Engineer: The starting design is an antibody Fv against a YncE family protein, possibly a single domain of it.

The target sequence is: MIFYNAALKHLYVAVGNPGVIDIFDTEKLECIETVTTEAGAHTLAFDPSQNKVYAFLPQSHRAAAFIDQN

The starting design is: VH: QVQLQESGPGLVKPSETLSVTCTVSGGSISISYQSWGWIRQPPGKGLEWIGSILNGRRTSYNPSLKSRVTISVDTSKNQFSLKLSSVTAADTAVYYCARVALYPIGDLGLLPRSGFDHWGQGTLVTVSS VL: DIQMTQSPSTLSASVGDSVTITCRASQSISYRLAWYQQKPGKAPKLLIYKASTLQSGVPSRFSGSGSGTEFTLTISSLQPDDFATYYCQQGYRSLYTFGQGTKLEIK

Predicted complex (target, then binder):
């Protein structure tokens, strides 16, 4: 699953193997950070008002979140 | 308390494969959320990152070395290893294994701290005929 | 790729002095910078991560600042134990690049 943050020009890509969210700079098209999640984590939601990214953690059976910044 | 120890032969002939193993104690290498790296330092020179492995699956390699480097994990022995092929005298260095520092950013996960917080003592590997 | 340039290459100072070491990135790395201390025959020791956050157990006379492309390590009130080589290191895209090092010498 993929979400775009236009304010930060960041693309969030959930990758279930190995279980991460890759954060891309869309101007350079480069991965700038990797957030560790769980294997099989594919689902994202995004709140643009807070720069907040949500993921479902299928092994823990819970939702978790982080706030992005430059 | 996590501790890392490098082991391997101290002498390797030119054109052969350099192999170093890092044994991790005080923590499990098989636990997700961990990234492990190899750094080298030629005698009297600076530090050079060789490569890292995230969650035992995703590798990242220094582009200048990528064609010659393999990093692998043996979870049964709690070890990770470096292989560097086709070595020359320029590959003579102290080889360090290290753990990437992470920090929590909420319930979701961990971001790299951009640093290595635990290091082995290093092992010198000399490439000589 | 991102190049890290440290200045000065060698710095001479006395116990009790305050010194500043500069690290420049060839492109913005935001706050993705670490500082290390290394003594001869020893592994590097992490001092600072995220440009300005002090690693646990490191004395408060060490401080870091900067973001983007310009970063500094400041050591106030130098102690004899502080004479060592210092490295900066960036972690953009989980590709790590070290600066060339700064040797801090007595006098």
């Amino acid at each position: 699953m993929i979400f775009y943050n236009a304010a930060l020009k960041h693309l969030y890509v959930a990758v279930g193997n190995p279980g991460v969210i890759d954060i891309f700079d869309t101007e350079k098209l480069e991965c700038i950070e990797t957030v560790t999640t769980e294997a099989g984590a594919h689902t994202l939601a995004f709140d643009p008002s807070q720069n907040k990214v949500y993921a479902f953690l299928p092994q823990s059976h819970r939702a978790a979140a982080f706030i992005d910044q430059n | 308390q996590v501790q890392l120890q490098e082991s391997g032969p101290g002498l390797v002939k030119p054109s052969e494969t350099l192999s170093v193993t890092c044994t991790v104690s005080g923590g499990s290498i098989s636990i997700s959320y961990q990234s492990w790296g190899w750094i080298r330092q030629p005698p009297g020179k600076g530090l050079e990152w060789i490569g890292s492995i995230l969650n035992g699956r995703r590798t990242s390699y220094n582009p200048s070395l990528k064609s010659r480097v393999t990093i692998s994990v043996d979870t049964s022995k709690n070890q990770f290893s470096l292989k560097l092929s086709s070595v020359t005298a320029a590959d003579t260095a102290v080889y360090y294994c290290a753990r990437v520092a992470l920090y929590p950013i909420g319930d979701l996960g961990l971001l790299p701290r951009s640093g290595f917080d635990h290091w082995g003592q290093g092992t010198l590997v000399t490439v000589s005929s | 790729d991102i190049q890290m340039t440290q200045s000065p290459s060698t710095l001479s100072a006395s116990v009790g002095d305050s010194v500043t070491i500069t690290c420049r990135a060839s492109q913005s790395i935001s706050y993705r910078l670490a500082w290390y201390q290394q003594k001869p025959g020893k592994a590097p020791k992490l001092l600072i991560y995220k440009a300005s956050t002090l690693q646990s157990g490191v004395p408060s006379r060490f401080s870091g600042s900067g973001s983007g492309t310009e970063f500094t390590l400041t050591i106030s009130s130098l102690q004899p134990d502080d004479f060592a080589t210092y490295y900066c290191q960036q972690g953009y895209r989980s590709l790590y690049t070290f600066g060339q090092g700064t040797k801090l010498e007595i006098k």

How does it sit?

Analyst: Every structure and binding effect here is computed by a predictive model, not measured. Numbering is sequential along each chain, and antibody residues are marked heavy or light.

In CDR-H3, heavy I105, L108 and L111 cover a largely hydrophobic target patch around V35, A64, A65 and F66, while the heavy L110 backbone pairs with target T36. In CDR-H2, heavy N55, R57 and R58 gather around target P18, with heavy R58 forming a salt bridge to target D22. Light R32, Y92 and R93 meet target E30 to E33.

Engineer: The first trial replaces heavy Y with F at position 33 and heavy D with E at position 107. Does the modelled complex tighten or loosen?

Analyst: It loosens. Heavy Y33 rests on target T36, and heavy D107 lies against target A64 with its backbone bonded to target R62. The variant has no reliable pose, so the lost hydroxyl and the longer acid cannot be judged separately.

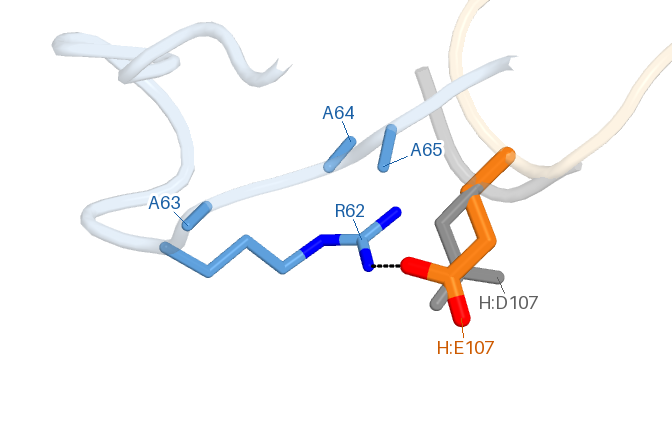
Heavy D to E at position 107 near target R62 to A65, with the old side chain gray, the new one orange and the target blue. Throughout, dashed lines are the polar contacts of just the one model drawn; the text counts only contacts that most of the models share.

Engineer: Could heavy S to G at position 114 weaken the interaction?

Analyst: Yes, it likely weakens it. Heavy S114 has no stable target contact, yet the variant cannot be placed with confidence. Glycine may make the loop too flexible.

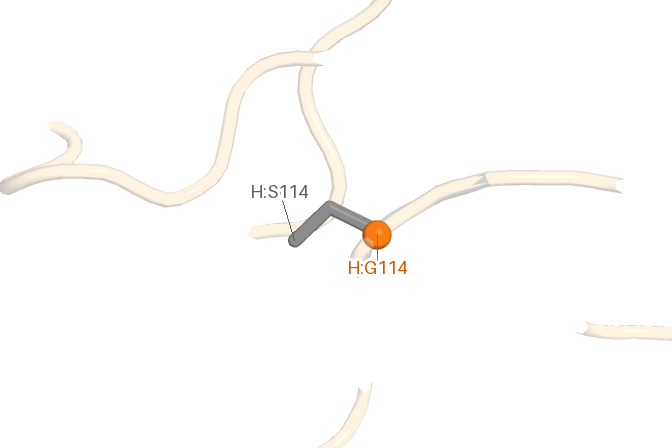
Heavy S to G at position 114, laid onto the earlier pose, with no target residue close enough to draw.

Engineer: What do you expect from light R to K at position 32 with light Y to W at position 92?

Analyst: Probably diminished binding. Light R32 forms a salt bridge with target E33 and bonds to the target I32 backbone, while light Y92 hydrogen-bonds to target E30. Tryptophan lacks that hydroxyl, but the uncertain pose leaves the cause open.

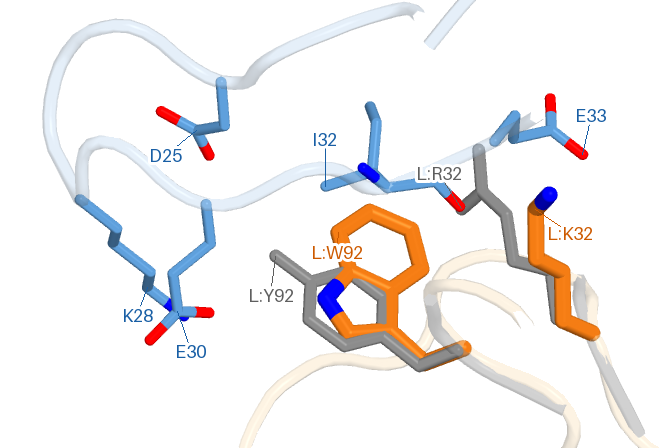
Light R to K at position 32 and Y to W at position 92, laid onto the earlier pose near target E30, I32 and E33.

Engineer: Do heavy L to N at position 111 and heavy P to R at position 112 tighten or loosen the predicted complex?

Analyst: They tighten it greatly, and this becomes the current lead. Heavy L111 lies on target E33 and V35, whereas heavy N111 pairs its backbone with target T36. Heavy P112 only grazes target T34, but heavy R112 forms a salt bridge with target E33.

The pose shifts too: heavy L110 takes up target V35 as heavy L108 leaves it. Both the added charge and the rearranged loop may contribute.

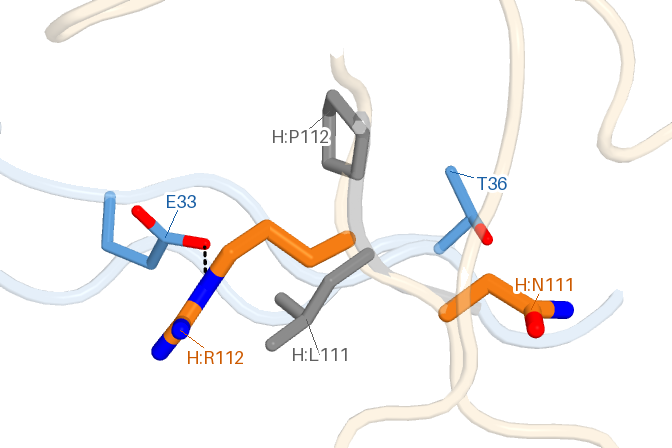
Heavy L to N at position 111 and P to R at position 112 near target E33 and T36, with the old binder laid onto the new pose.

Engineer: Could heavy R to N at position 112 with heavy R to S at position 113 weaken binding?

Analyst: Yes, it likely weakens it severely, and no dependable pose emerges. Heavy R113 only brushes target T34, so losing the charge of heavy R112 beside target E33 is the more obvious suspect, though it is not isolated.

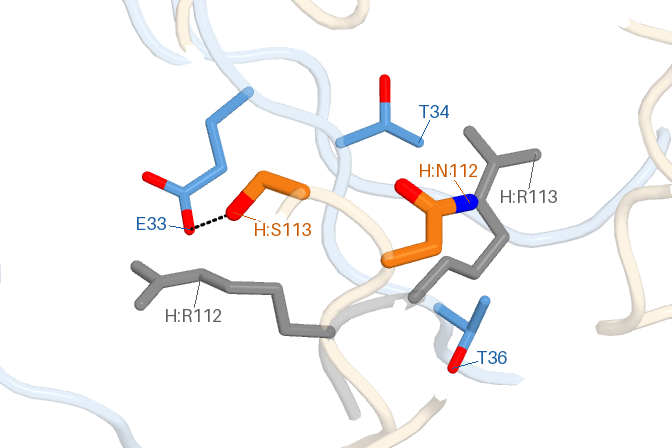
Heavy R to N at position 112 and R to S at position 113 near target E33, T34 and T36.

Engineer: What is the expected outcome of light G to S at position 91?

Analyst: Probably improved binding, and it joins the current lead. Neither residue touches the target consistently, so contacts do not explain the gain. Serine might steady CDR-L3.

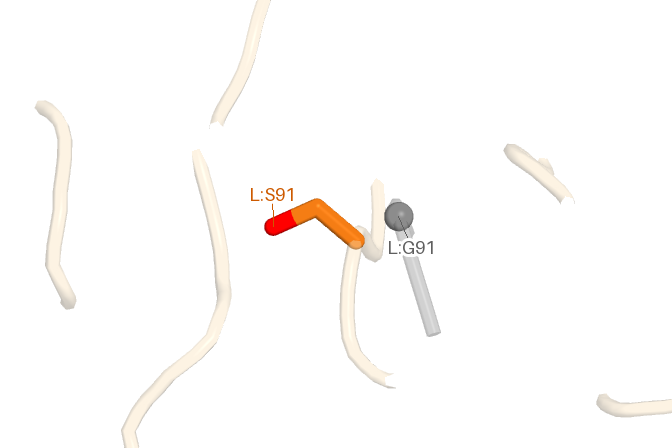
Light G to S at position 91, with no target residue close enough to draw.

Engineer: In the model, does heavy D to I at position 107 tighten or loosen the complex?

Analyst: It loosens it sharply. In the current lead, heavy D107 lies along target A64 and A65, bonding to the A65 backbone through both its own backbone and its side chain. Isoleucine cannot make that side-chain bond, which may be why its pose is unresolved.

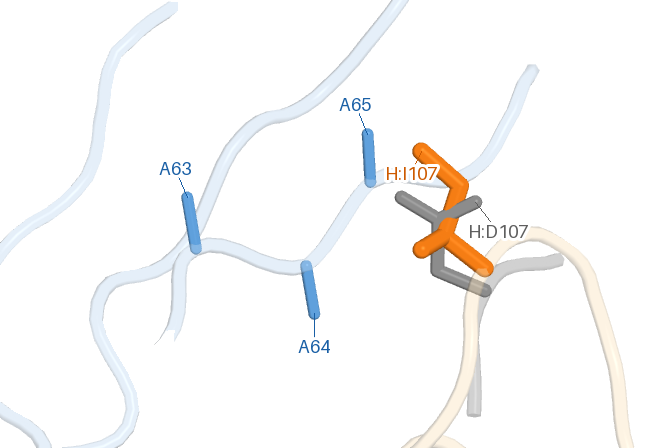
Heavy D to I at position 107 near target A63, A64 and A65.

Engineer: Could heavy Y to W at position 33 with heavy R to W at position 113 weaken the interaction?

Analyst: Yes, that is the prediction. Before and after, heavy position 33 only skims target T36 and T37, and heavy position 113 skims target T34. The large rings add no contact, and the cause of the decline is unclear.

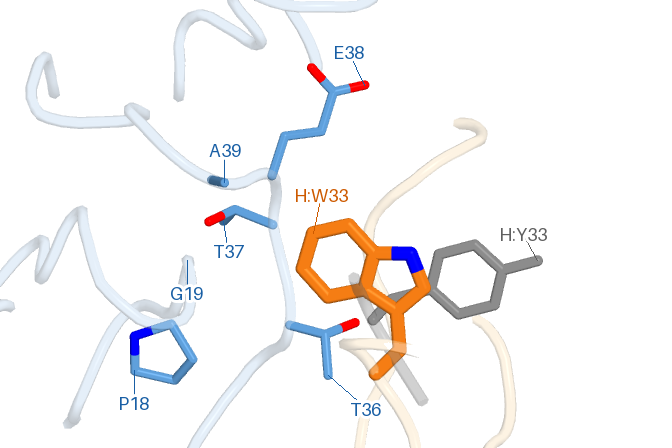
Heavy Y to W at position 33 near target P18, G19 and T36 to A39.

Engineer: What do you expect from light R to K at position 32 alone?

Analyst: Probably unchanged binding, so the current lead keeps arginine. Lysine preserves the salt bridge with target E33, suggesting that either positive side chain serves. This casts suspicion on light W92 in the earlier pair, although the background differs.

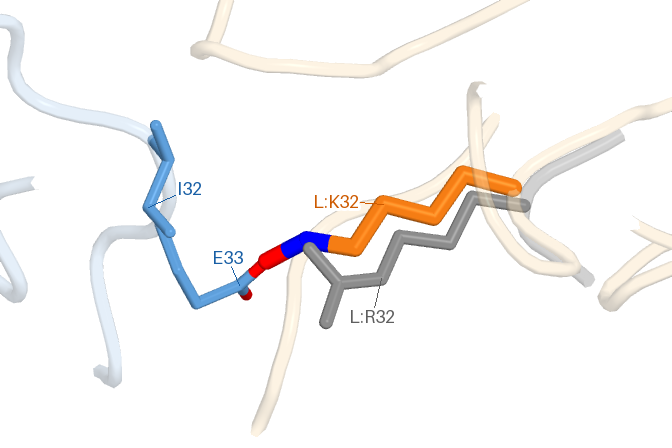
Light R to K at position 32 near target I32 and E33.

Engineer: Do heavy Y to S at position 33 and heavy F to I at position 116 tighten or loosen the modelled complex?

Analyst: They tighten it, and both enter the current lead. Where tyrosine only skims the surface, heavy S33 sits against target T36 and hydrogen-bonds to the target T37 backbone. A small polar residue seems to fit there, even though light R93 loses a salt bridge with target E30. Heavy position 116 makes no lasting target contact either way, but could contribute indirectly.

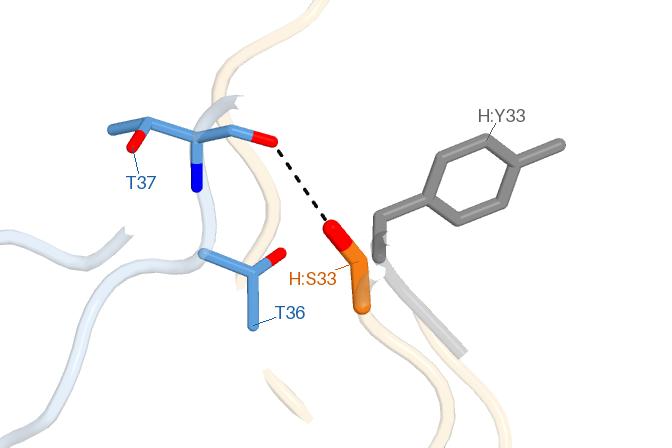
Heavy Y to S at position 33 near target T36 and T37.

Engineer: Could heavy G to R at position 109 with heavy L to T at position 110 weaken binding?

Analyst: Yes, it likely does. In the current lead, heavy G109 makes only glancing contact, while heavy L110 covers target V35, T37, A64, A65 and F66. The pose shifts: heavy R109 pairs its backbone with target T36, heavy T110 bonds to target E33, and heavy L108 moves onto target V35 and T37. These gains apparently fail to repay the lost heavy L110 packing.

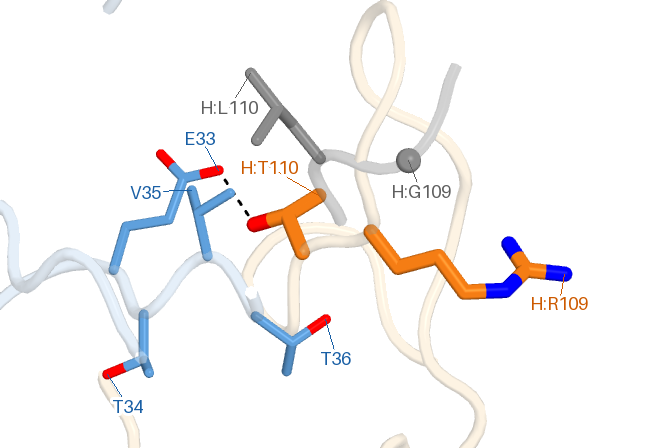
Heavy G to R at position 109 and L to T at position 110 near target E33 to T36, with the old binder laid onto the new pose.

Engineer: What is expected of heavy S to F at position 32 with heavy L to Y at position 110?

Analyst: Probably much diminished binding, with no trustworthy pose. Tyrosine may be too bulky or polar for the patch under heavy L110. Phenylalanine could also crowd the spot where heavy S32 just reaches target A39.

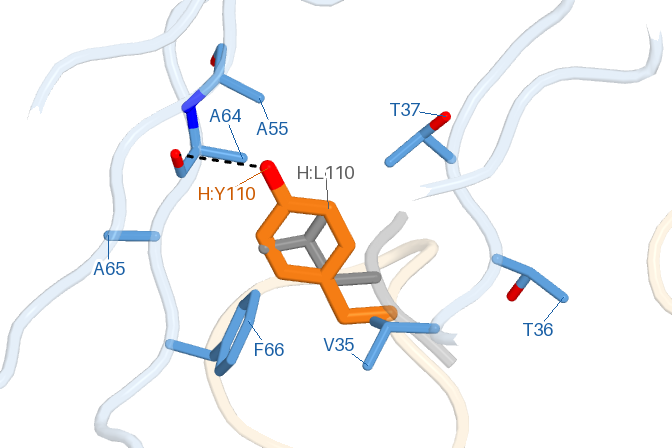
Heavy L to Y at position 110 near target V35, T37, A64, A65 and F66.

Engineer: Does heavy R to Q at position 58 tighten or loosen the predicted complex?

Analyst: Neither, and the current lead stands. The salt bridge with target D22 gives way to hydrogen bonds with target D22 and T34, while nearby contacts reshuffle. A long, neutral donor appears sufficient.

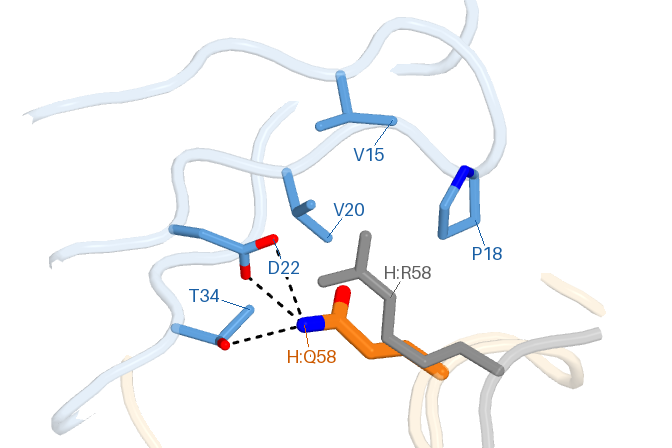
Heavy R to Q at position 58 near target D22 and T34.

Engineer: Could heavy G to Y at position 106 with heavy L to M at position 110 weaken the interaction?

Analyst: Yes, a large loss is predicted. Heavy M110 touches the same target residues as leucine, and heavy Y106 leans on target A65, which glycine hardly reaches. However, heavy D107 loses its backbone pairing with target A65, and CDR-H2 loses contacts with target N17 and P18. Replacing glycine may distort the loop, though methionine is not cleared.

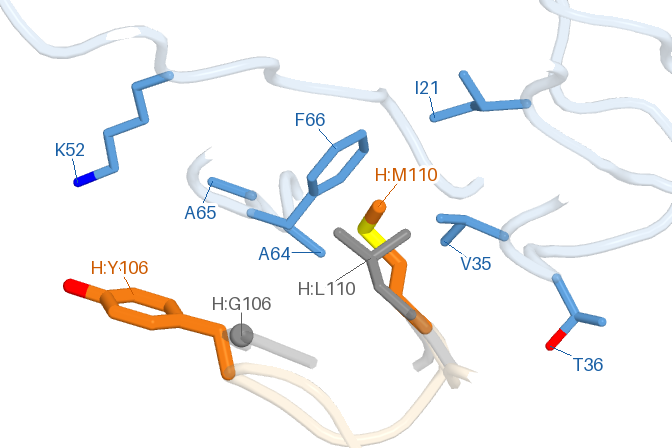
Heavy G to Y at position 106 and L to M at position 110 near target V35, A64, A65 and F66.

Engineer: What do you expect from heavy R to N at position 58 with heavy R to L at position 112?

Analyst: Probably far weaker binding. Both residues lose their salt bridges. Heavy N58, shorter than the tolerated glutamine, scarcely reaches target D22. Heavy L112 lies against target E33 and V35 but offers the acid no countercharge.

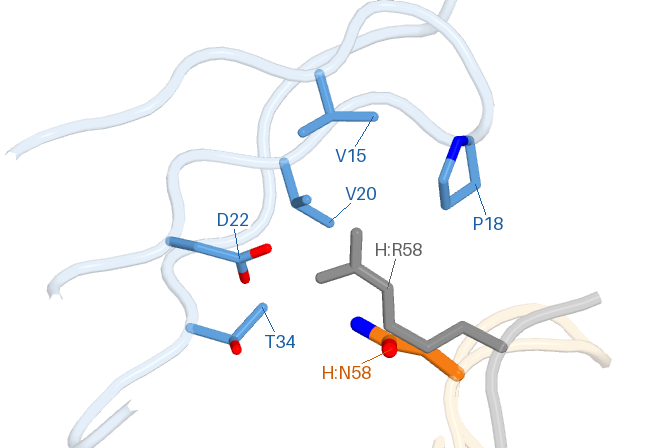
Heavy R to N at position 58 near target D22 and T34.

Engineer: Do heavy N to W at position 55 and heavy G to E at position 109 tighten or loosen the modelled complex?

Analyst: They loosen it drastically, leaving no credible pose. Heavy N55 rests on target P18 and bonds to its backbone, a fit that tryptophan may spoil. Glutamate also adds bulk and charge where heavy G109 passes target T36, T37, L57 and R62. Either could be responsible.

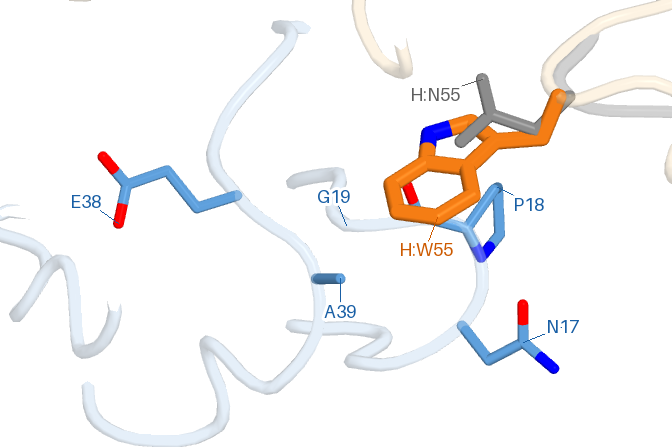
Heavy N to W at position 55 near target N17, P18 and G19.

Engineer: Could heavy D to E at position 107 with heavy L to F at position 108 weaken binding?

Analyst: Yes, it likely weakens it a great deal. Heavy E107 keeps the backbone pairing with target A65 but loses aspartate's side-chain bond and packing. Heavy F108 lies against target R62 without the backbone bond that heavy L108 makes. Aspartate's short reach seems to matter, though both residues change.

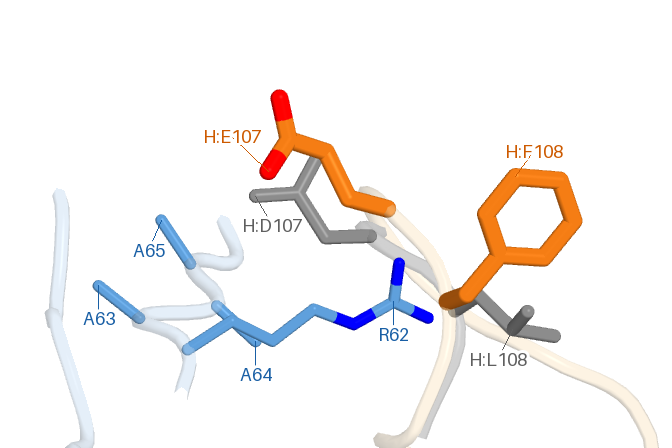
Heavy D to E at position 107 and L to F at position 108 near target R62 to A65.

Engineer: Which design is best overall, and what does this target want?

Analyst: The best is the current lead, carrying heavy S33, N111, R112 and I116, and light S91. Its predicted binding is far better than the start's, with moderate confidence in the interface.

Its sequence is: VH: QVQLQESGPGLVKPSETLSVTCTVSGGSISISSQSWGWIRQPPGKGLEWIGSILNGRRTSYNPSLKSRVTISVDTSKNQFSLKLSSVTAADTAVYYCARVALYPIGDLGLNRRSGIDHWGQGTLVTVSS VL: DIQMTQSPSTLSASVGDSVTITCRASQSISYRLAWYQQKPGKAPKLLIYKASTLQSGVPSRFSGSGSGTEFTLTISSLQPDDFATYYCQQSYRSLYTFGQGTKLEIK

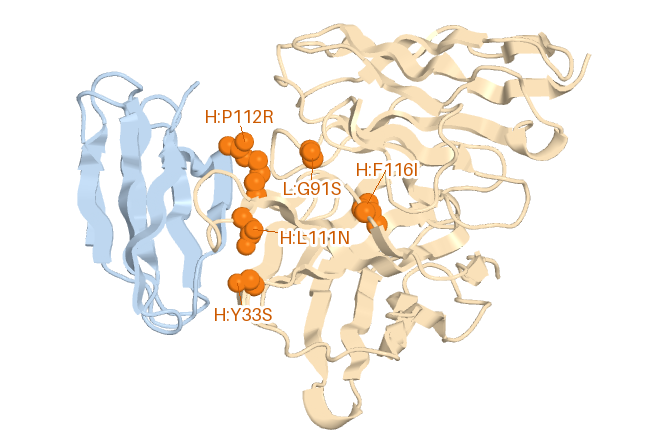
The final complex, with the target pale blue, the binder pale orange and side chains that differ from the start as orange spheres.

Analyst: The predictions favor aliphatic side chains, heavy I105 and L110, on the target patch around V35 and F66. On either side they favor hydrogen bonds to the target's strand backbone, from heavy D107 to A65 and from heavy N111 to T36.

Target E33 appears to want positive partners, with arginine at heavy 112 and arginine or lysine at light 32. Target D22 accepts a long donor, arginine or glutamine, at heavy 58. Small polar residues suit the target's loops, with heavy S33 at T37 and heavy N55 at P18.

The predictions argue against replacing heavy D107 or L110, removing the charge at heavy 112, filling the glycines at heavy 106 and 109, putting glycine at heavy 114, and adding large aromatic rings around the interface. Most of these warnings come from paired replacements, so they are less certain for any single position.